Target, a bacterial DUF4160 domain-containing protein: MPKVSEFLGISVYVYYEDHPPPHFHVVYSGDEAVILIDHLRVTRGRLPPRVFGLVLEWAFQHRLELGEVWRQAQAFEPLTRIPPLE

Starting antibody Fv, with heavy and light chains each numbered sequentially: VH: EVQLVQSGAEVKKPGESLKISCKGSGYFFSIAFIGWVRQMPGKGLEWMGDIDNLDDKTTYSEKFKVQVTISADKSISTAYLQWSSLKASDTAMYYCARIKFGKLESPSGPLKYWGQGTLVTVSS VL: DIVMTQTPLSLSVTPGQPASISCRSSQSLLDSKGDNLLHWYLQKPGQSPQLLIYKASTRASGVPDRFSGSGSGTDFTLKISRVEAEDVGVYYCSQTLQTPHTFGQGTKVEIK

Predicted starting complex, target first:
Amino acid sequence: MPKVSEFLGISVYVYYEDHPPPHFHVVYSGDEAVILIDHLRVTRGRLPPRVFGLVLEWAFQHRLELGEVWRQAQAFEPLTRIPPLE
Amino acid sequence: EVQLVQSGAEVKKPGESLKISCKGSGYFFSIAFIGWVRQMPGKGLEWMGDIDNLDDKTTYSEKFKVQVTISADKSISTAYLQWSSLKASDTAMYYCARIKFGKLESPSGPLKYWGQGTLVTVSS
Amino acid sequence: DIVMTQTPLSLSVTPGQPASISCRSSQSLLDSKGDNLLHWYLQKPGQSPQLLIYKASTRASGVPDRFSGSGSGTDFTLKISRVEAEDVGVYYCSQTLQTPHTFGQGTKVEIK
């Protein structure tokens, strides 16, 4: 499972064989969510409120990098790591 | 994107009450820690306390614990600093700031986003 | 309370020259994870403080690389490799290891 970022015990993954629309996966302490890159909306799962807020903040900081990592995954390229939440 | 806007300058007399505000942005405010910092004229910075907006838990510096009340109203994304009876020695600039998380559930990080400050003048 | 002591309290620097500010704490600022909970702020004239360095050595986003922090435990240093006119103001160190969080007295940096 390609982890592309980690901060505050929150792990972020982008998978090679995922289907559109562009999304990423977040894991925190037994909770998991799937979040759309373009809308930053949860389509599957759930996260505690503070965790979700921090993930949204991180995703806003790195929206271009998330888009590039998704493109890399669709192209079966090595995935670029994204810096943790600033 | 992250902005904290404080209420305007205040001129007050000793014994009067005052509540100053610090308005942030929607969802990000509701999960933030907001700290309050005093700067007396010509002096350095003093941490007064903070509030966890998620559950309204407050921590105060002992120096300020009985002098001020820290509160928040998440429905309007606003934190407050309040005096029941101002003293001339309360004349200062007051800043609110959002704490950058170092640990998920603790306000042990630095103050990253600062309001513009509220000047409070208390004179007889 | 953890006392934070800055030296010097005032510094006059020719533009383009380096500057160095010391911050000493009355007890270690290392937490259980090995992080130094020591932070540096700049307050430019008439402005709110702004975060420069956190956890002793990590630059905040948007802070120029001429600013660097170092040190561990009780002794910390902020360095500016080449002072510019926009760097004028008062620099504060701060600890967040325990409440009350405390600041140093400030170091006023001026161009001369």

All structures and outcomes here come from computation rather than measurement.

Trial 1. With heavy F101E and light Y54N/R59K, the binder is predicted to bind far more loosely than the starting design, which remains the incumbent. Heavy F101 lies against target L8, R50 and L54, whereas light Y54 only grazes target E86 and light R59 has no lasting contact. The variant cannot be placed reliably, plausibly because a charge now faces two leucines.

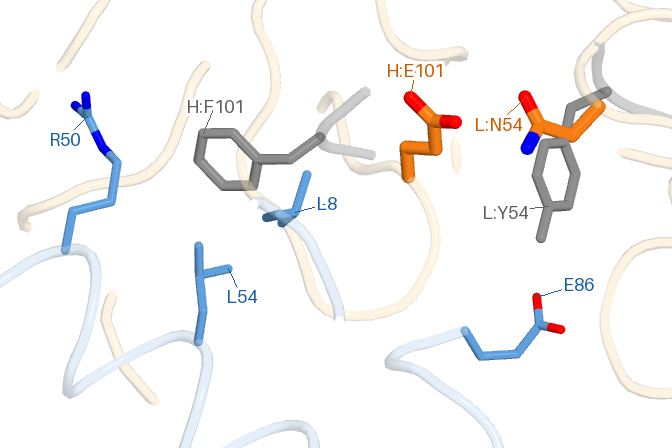
Heavy F101E and light Y54N on the incumbent's pose, with old side chains gray, new ones orange, and target L8, R50, L54 and E86 blue. Only one of the repeated predictions is pictured each time, with dashes for its possible hydrogen bonds; only those that persist from model to model count as bonds in the text.

Trial 2. Judged against the incumbent, the variant with heavy I31L/F33W and light Y54R has a far looser predicted hold. Heavy I31 and F33 both touch target R50, and I31 also hydrogen-bonds to it through the backbone and meets target G53 and L54. No clear binding mode remains. Different branching and a larger ring may fit poorly around this arginine.

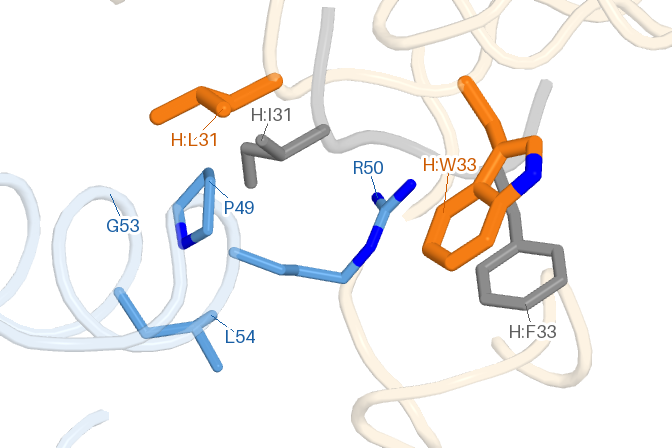
Heavy I31L/F33W beside target P49, R50, G53 and L54.

Trial 3. Heavy G102A/L104T leaves predicted binding about as strong as before, and the incumbent stays. Heavy L104 rests on target Y28 and R50. Threonine instead hydrogen-bonds to Y28, makes a backbone hydrogen bond to R50 and touches target L54, apparently an even trade. Heavy position 102 only brushes target L8 either way.

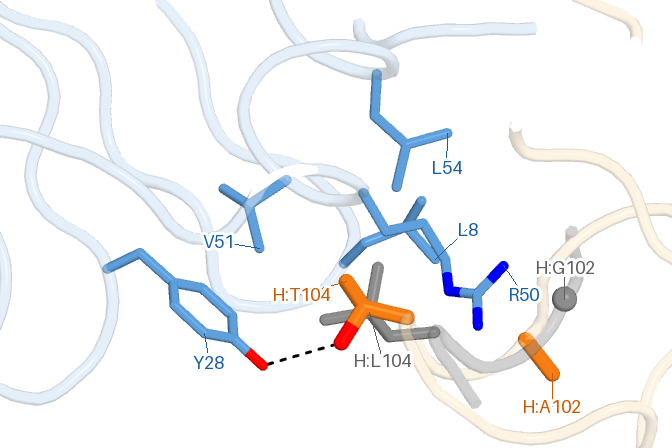
Heavy G102A/L104T with target L8, Y28, R50 and L54.

Trial 4. Heavy I31D/R98V/K112Y is a large predicted regression from the incumbent. It removes the charges behind the salt bridges from heavy R98 to target E57 and heavy K112 to target E86. It also puts a carboxylate where heavy I31 meets target G53 and L54. With no dependable model of the complex, these possible costs cannot be separated.

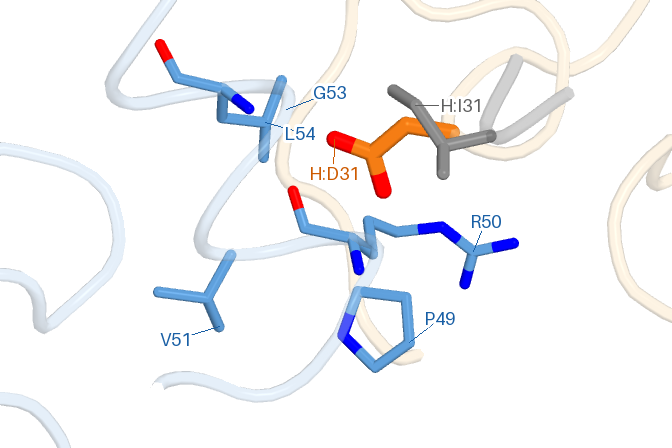
Heavy I31D on the incumbent's pose, near target R50, G53 and L54.

Trial 5. With heavy L54Q/L104F/Y113K, the binder is expected to bind much more loosely. In the incumbent, both leucines contact target R50, heavy L104 also meets target Y28, and heavy Y113 skims target E57 and Q61. The variant's placement is uncertain, but a polar amide and a bulky ring could each disturb the packing around R50.

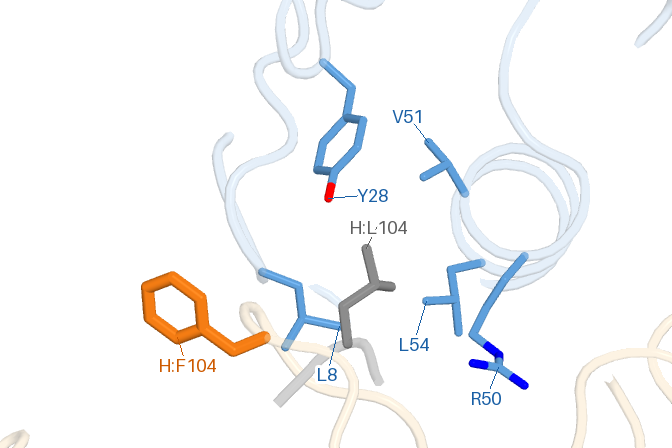
Heavy L104F on the incumbent's pose, among target L8, Y28, R50 and V51.

Trial 6. Compared with the incumbent, the heavy F33I/R98G variant has a far weaker modelled hold. It gives up the ring against target R50 and the charge paired with target E57, and no convincing complex emerges. Either loss could matter, and glycine may also loosen the base of CDR-H3.

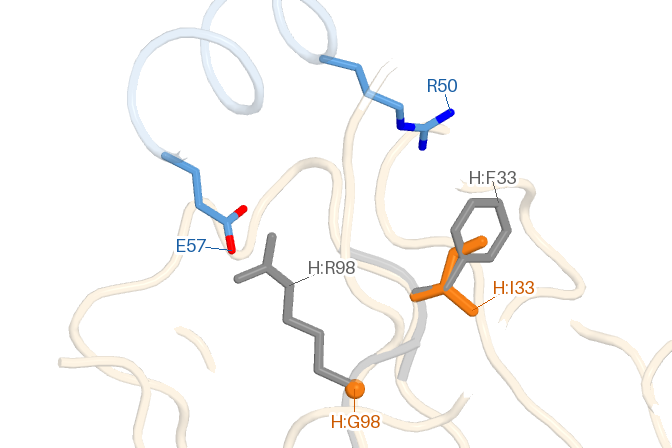
Heavy F33I/R98G on the incumbent's pose, with target R50 and E57.

Trial 7. Heavy Y27F/G102P with light S61F renders the binder less potent in predicted binding. Heavy Y27 hydrogen-bonds to the backbone of target P49 and lies along target F52, G53 and L56, while light S61 touches target E86. The new contacts are unresolved. The missing tyrosine hydroxyl, a proline constraining CDR-H3 and added bulk near E86 are all possible causes.

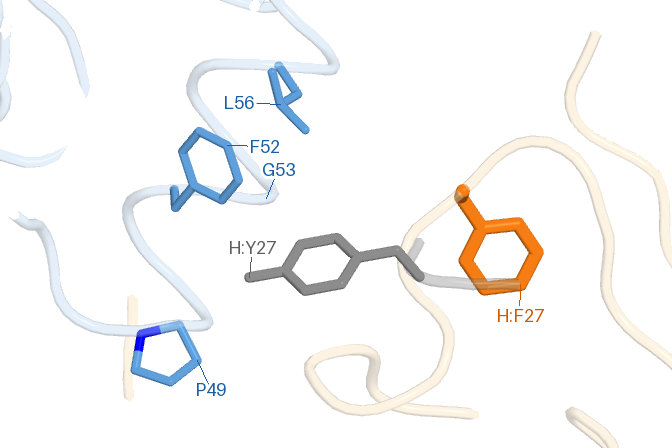
Heavy Y27F on the incumbent's pose, beside target P49, F52, G53 and L56.

Trial 8. Heavy A32H/F101I with light S61G is a predicted improvement and becomes the incumbent. Where alanine had no stable contact, heavy H32 touches and hydrogen-bonds to target E57. Heavy F28 gains a backbone hydrogen bond to E57 as heavy R98 loses its salt bridge there. Heavy I101 keeps only target L54 of the phenylalanine's partners, and light G61 leaves target E86. The new hydrogen bonds may outweigh the losses, though no mutation is tested alone.

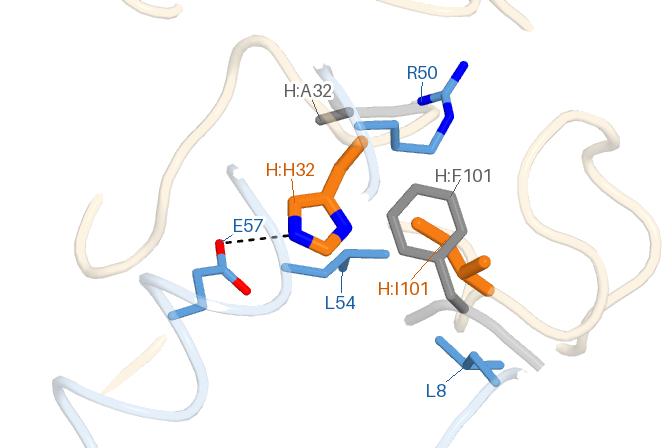
Heavy A32H/F101I with target L8, R50, L54 and E57.

Trial 9. With heavy L54I/L104F/Y113H, the binder is computed to bind far more loosely. In the incumbent, heavy L104 sits against target L8 and Y28 and makes a backbone hydrogen bond to target R50. Heavy L54 also touches R50, while heavy Y113 has no regular partner. As in trial 5, the variant has no reliable pose, suggesting limited room at heavy 104, although both trials change the same other positions too.

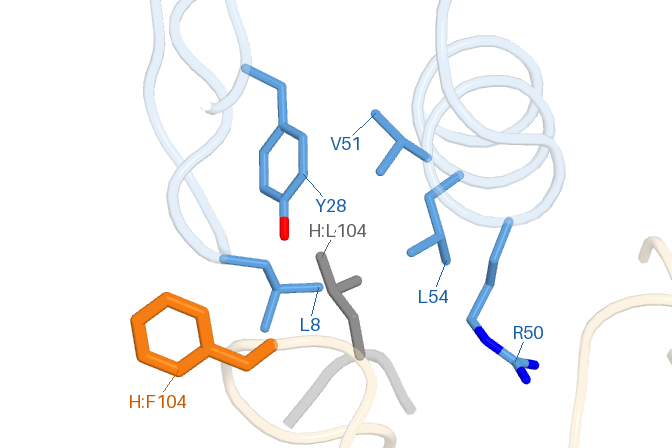
Heavy L104F overlaid on the incumbent's pose, with target L8, Y28, R50 and L54.

Trial 10. Against the incumbent, the heavy D52Y/L104Q/E105Y variant's predicted hold is much looser. Heavy D52 and E105 each form a salt bridge with target R50, which neutral tyrosines cannot replace. Glutamine also brings polarity to the leucine's place by target L8 and Y28. The complex is poorly defined, and lost charge pairing is a likely contributor.

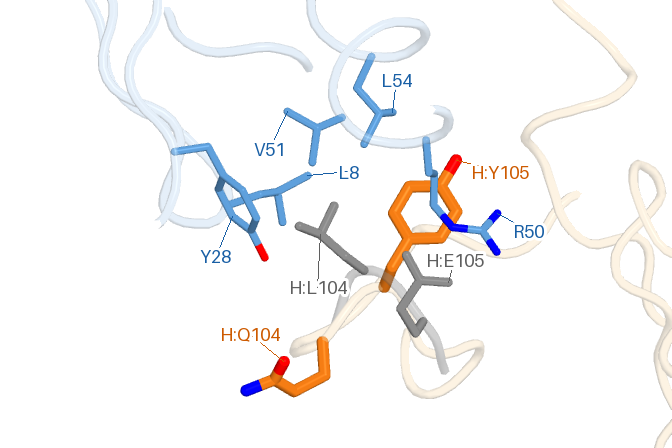
Heavy L104Q/E105Y on the incumbent's pose, near target L8, Y28 and R50.

Trial 11. Heavy I31E/D52Q/L104E makes the binder far less potent in modelled binding. Acids replace the hydrophobic side chains facing target G53 and L54 (heavy 31) and target L8 and Y28 (heavy 104), while heavy 52 loses the charge that pairs with target R50. No trustworthy pose results. Negative charge near R50 seems useful only in particular places.

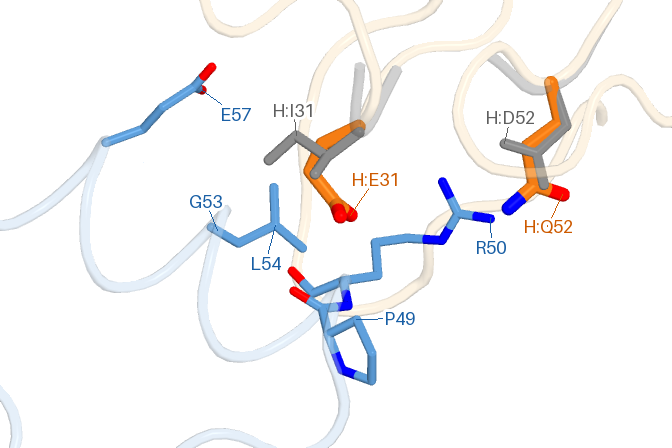
Heavy I31E/D52Q on the incumbent's pose, with target R50, G53 and L54.

Trial 12. Heavy I31V with light G61S is a computed improvement and takes over as the incumbent. Valine keeps the backbone hydrogen bond to target R50 and the contacts with target G53 and L54, and adds packing against R50. Heavy I101 now reaches target L8 and heavy E105 settles against R50, although heavy K100 loses its hydrogen bond to target E86. The restored light S61 makes no consistent contact, so a closer fit of the smaller valine is a plausible but unproven explanation.

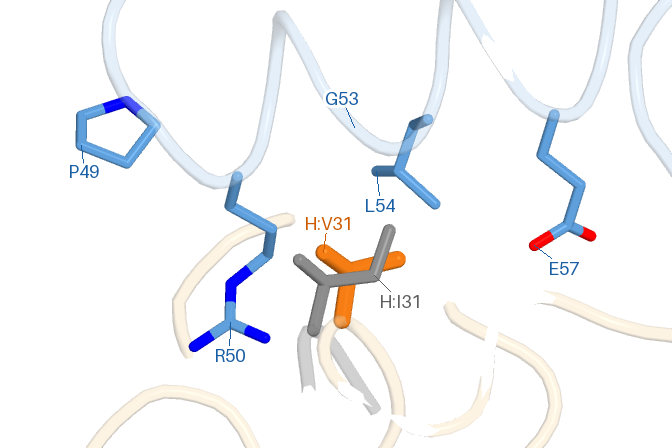
Heavy I31V beside target R50, G53 and L54.

Trial 13. With heavy F28Y/L54V/Y113L, the binder is predicted to bind much more weakly. Heavy F28 lies on target L56 and E57, heavy L54 meets target R50, and heavy Y113 hardly reaches target E86. The variant cannot be positioned with confidence. The added hydroxyl may be hard to accommodate, or valine may fall short of R50.

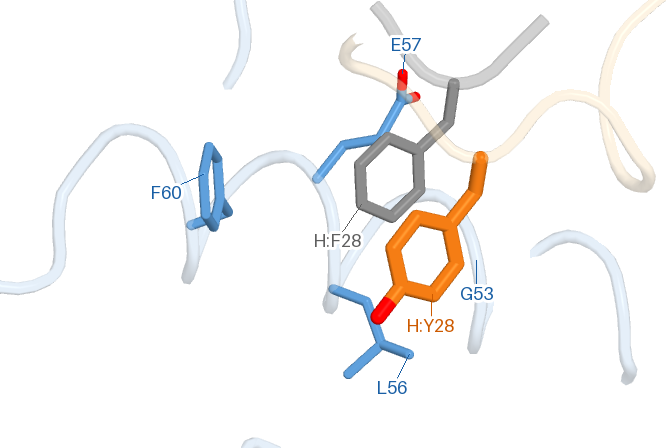
Heavy F28Y with target G53, L56, E57 and F60.

Trial 14. Judged against the incumbent, the heavy F28H/D52F/E105D variant's expected hold is far looser. One acid paired with target R50 is removed and the other shortened, while the ring against target L56 becomes more polar. No clear pose is available, but a poorer charge match to R50 would agree with trials 10 and 11.

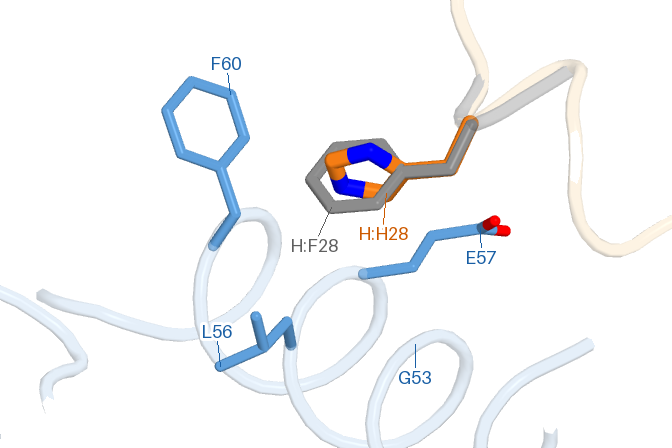
Heavy F28H on the incumbent's pose, near target L56, E57 and F60.

Trial 15. Heavy F28N/K100Y renders predicted binding weaker. Heavy N28 hydrogen-bonds to the backbone of target G53 and still touches target E57, but loses both the backbone hydrogen bond to E57 and the contact with target L56. Heavy Y100 rests on target E86, which the lysine only grazed, and heavy E105 loses its packing against target R50. The new contacts apparently do not repay the lost ones.

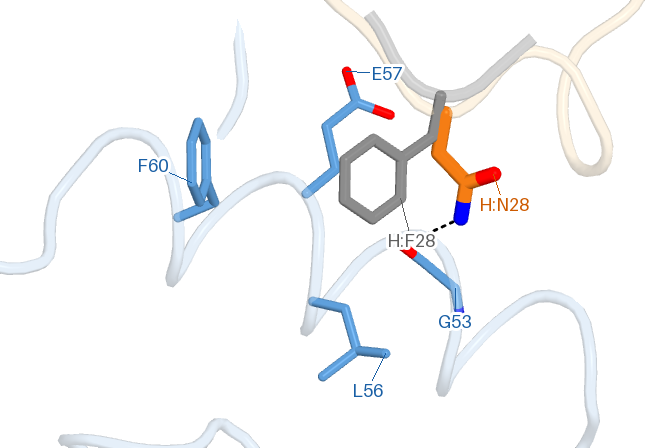
Heavy F28N beside target G53, L56, E57 and F60.

Trial 16. Heavy K100M/I101L/G102L is a large predicted improvement and becomes the incumbent. Heavy L101 keeps the isoleucine's contacts with target L8 and L54, heavy L102 only brushes L8 as glycine did, and heavy M100 gives up a marginal contact with target E86. Heavy L104 gains a contact with target V51. A more hydrophobic loop may suit this nonpolar patch, but the contacts do not explain the size of the gain.

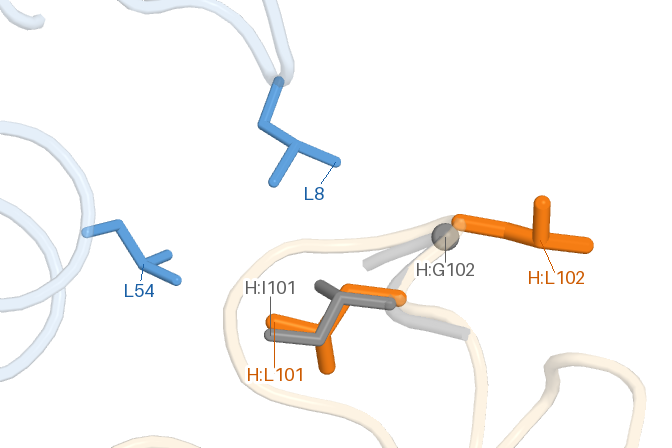
Heavy I101L/G102L with target L8 and L54.

Trial 17. With heavy H32I/L102Y, the binder is modelled to bind far more loosely. Heavy I32 loses the histidine's hydrogen bond to target E57, and the backbone bond from heavy F28 goes too. Heavy V31 and L101 both leave target L54, while heavy Y102 remains marginal at target L8. Salt bridges form from heavy R98 to target E57 and heavy K112 to target E86, but they seem a poor substitute for close contact with the helix.

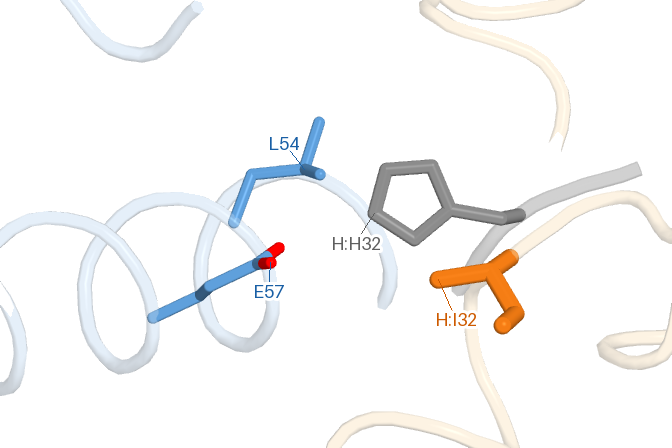
Heavy H32I beside target L54 and E57.

Trial 18. Relative to the incumbent, the heavy F33L/D52I/E105Y variant's predicted hold is much weaker. The salt bridges to target R50 disappear: heavy I52, like heavy L33, scarcely reaches it, and heavy Y105 lies against target Y28 instead. Heavy L104 also loses packing against target L8 and R50. Hydrophobic side chains appear unable to replace the ring and acids around this arginine.

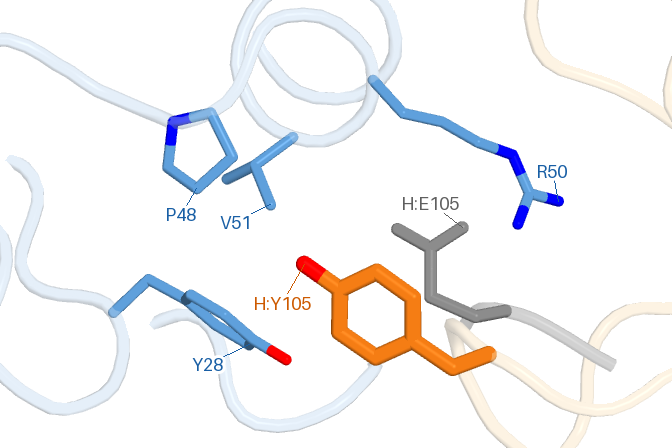
Heavy E105Y with target Y28, P48, R50 and V51.

The best design overall is that of trial 16, predicted to bind far better than the start through a confidently modelled interface. It carries heavy I31V/A32H/K100M/F101L/G102L and the starting light chain: VH: EVQLVQSGAEVKKPGESLKISCKGSGYFFSVHFIGWVRQMPGKGLEWMGDIDNLDDKTTYSEKFKVQVTISADKSISTAYLQWSSLKASDTAMYYCARIMLLKLESPSGPLKYWGQGTLVTVSS VL: DIVMTQTPLSLSVTPGQPASISCRSSQSLLDSKGDNLLHWYLQKPGQSPQLLIYKASTRASGVPDRFSGSGSGTDFTLKISRVEAEDVGVYYCSQTLQTPHTFGQGTKVEIK

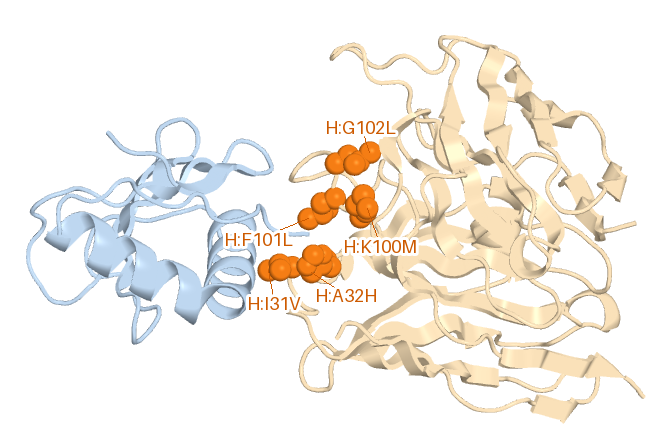
The whole final complex, with the target pale blue, the binder pale orange and the side chains that differ from the start as orange spheres.

The predictions favor a binder whose heavy chain surrounds target R50 and follows its helix to E57. Around R50, they favor acids at heavy 52 and 105, phenylalanine at heavy 33, leucine at heavy 54 and a small, beta-branched hydrophobic residue such as valine at heavy 31. Farther along, they favor phenylalanine at heavy 28 against target L56, and a hydrogen-bond donor such as histidine at heavy 32 for target E57. The patch formed by target L8, Y28, V51 and L54 suits leucines at heavy 101 and 104, with threonine tolerated at 104 in the one variant that carries it.

The predictions disfavor removing the acids paired with target R50, placing charge at heavy 31, 101 or 104, and putting a bulky ring at heavy 104. Contacts with target E86 appear dispensable. Because every trial combines mutations, each of these single-position preferences is an inference.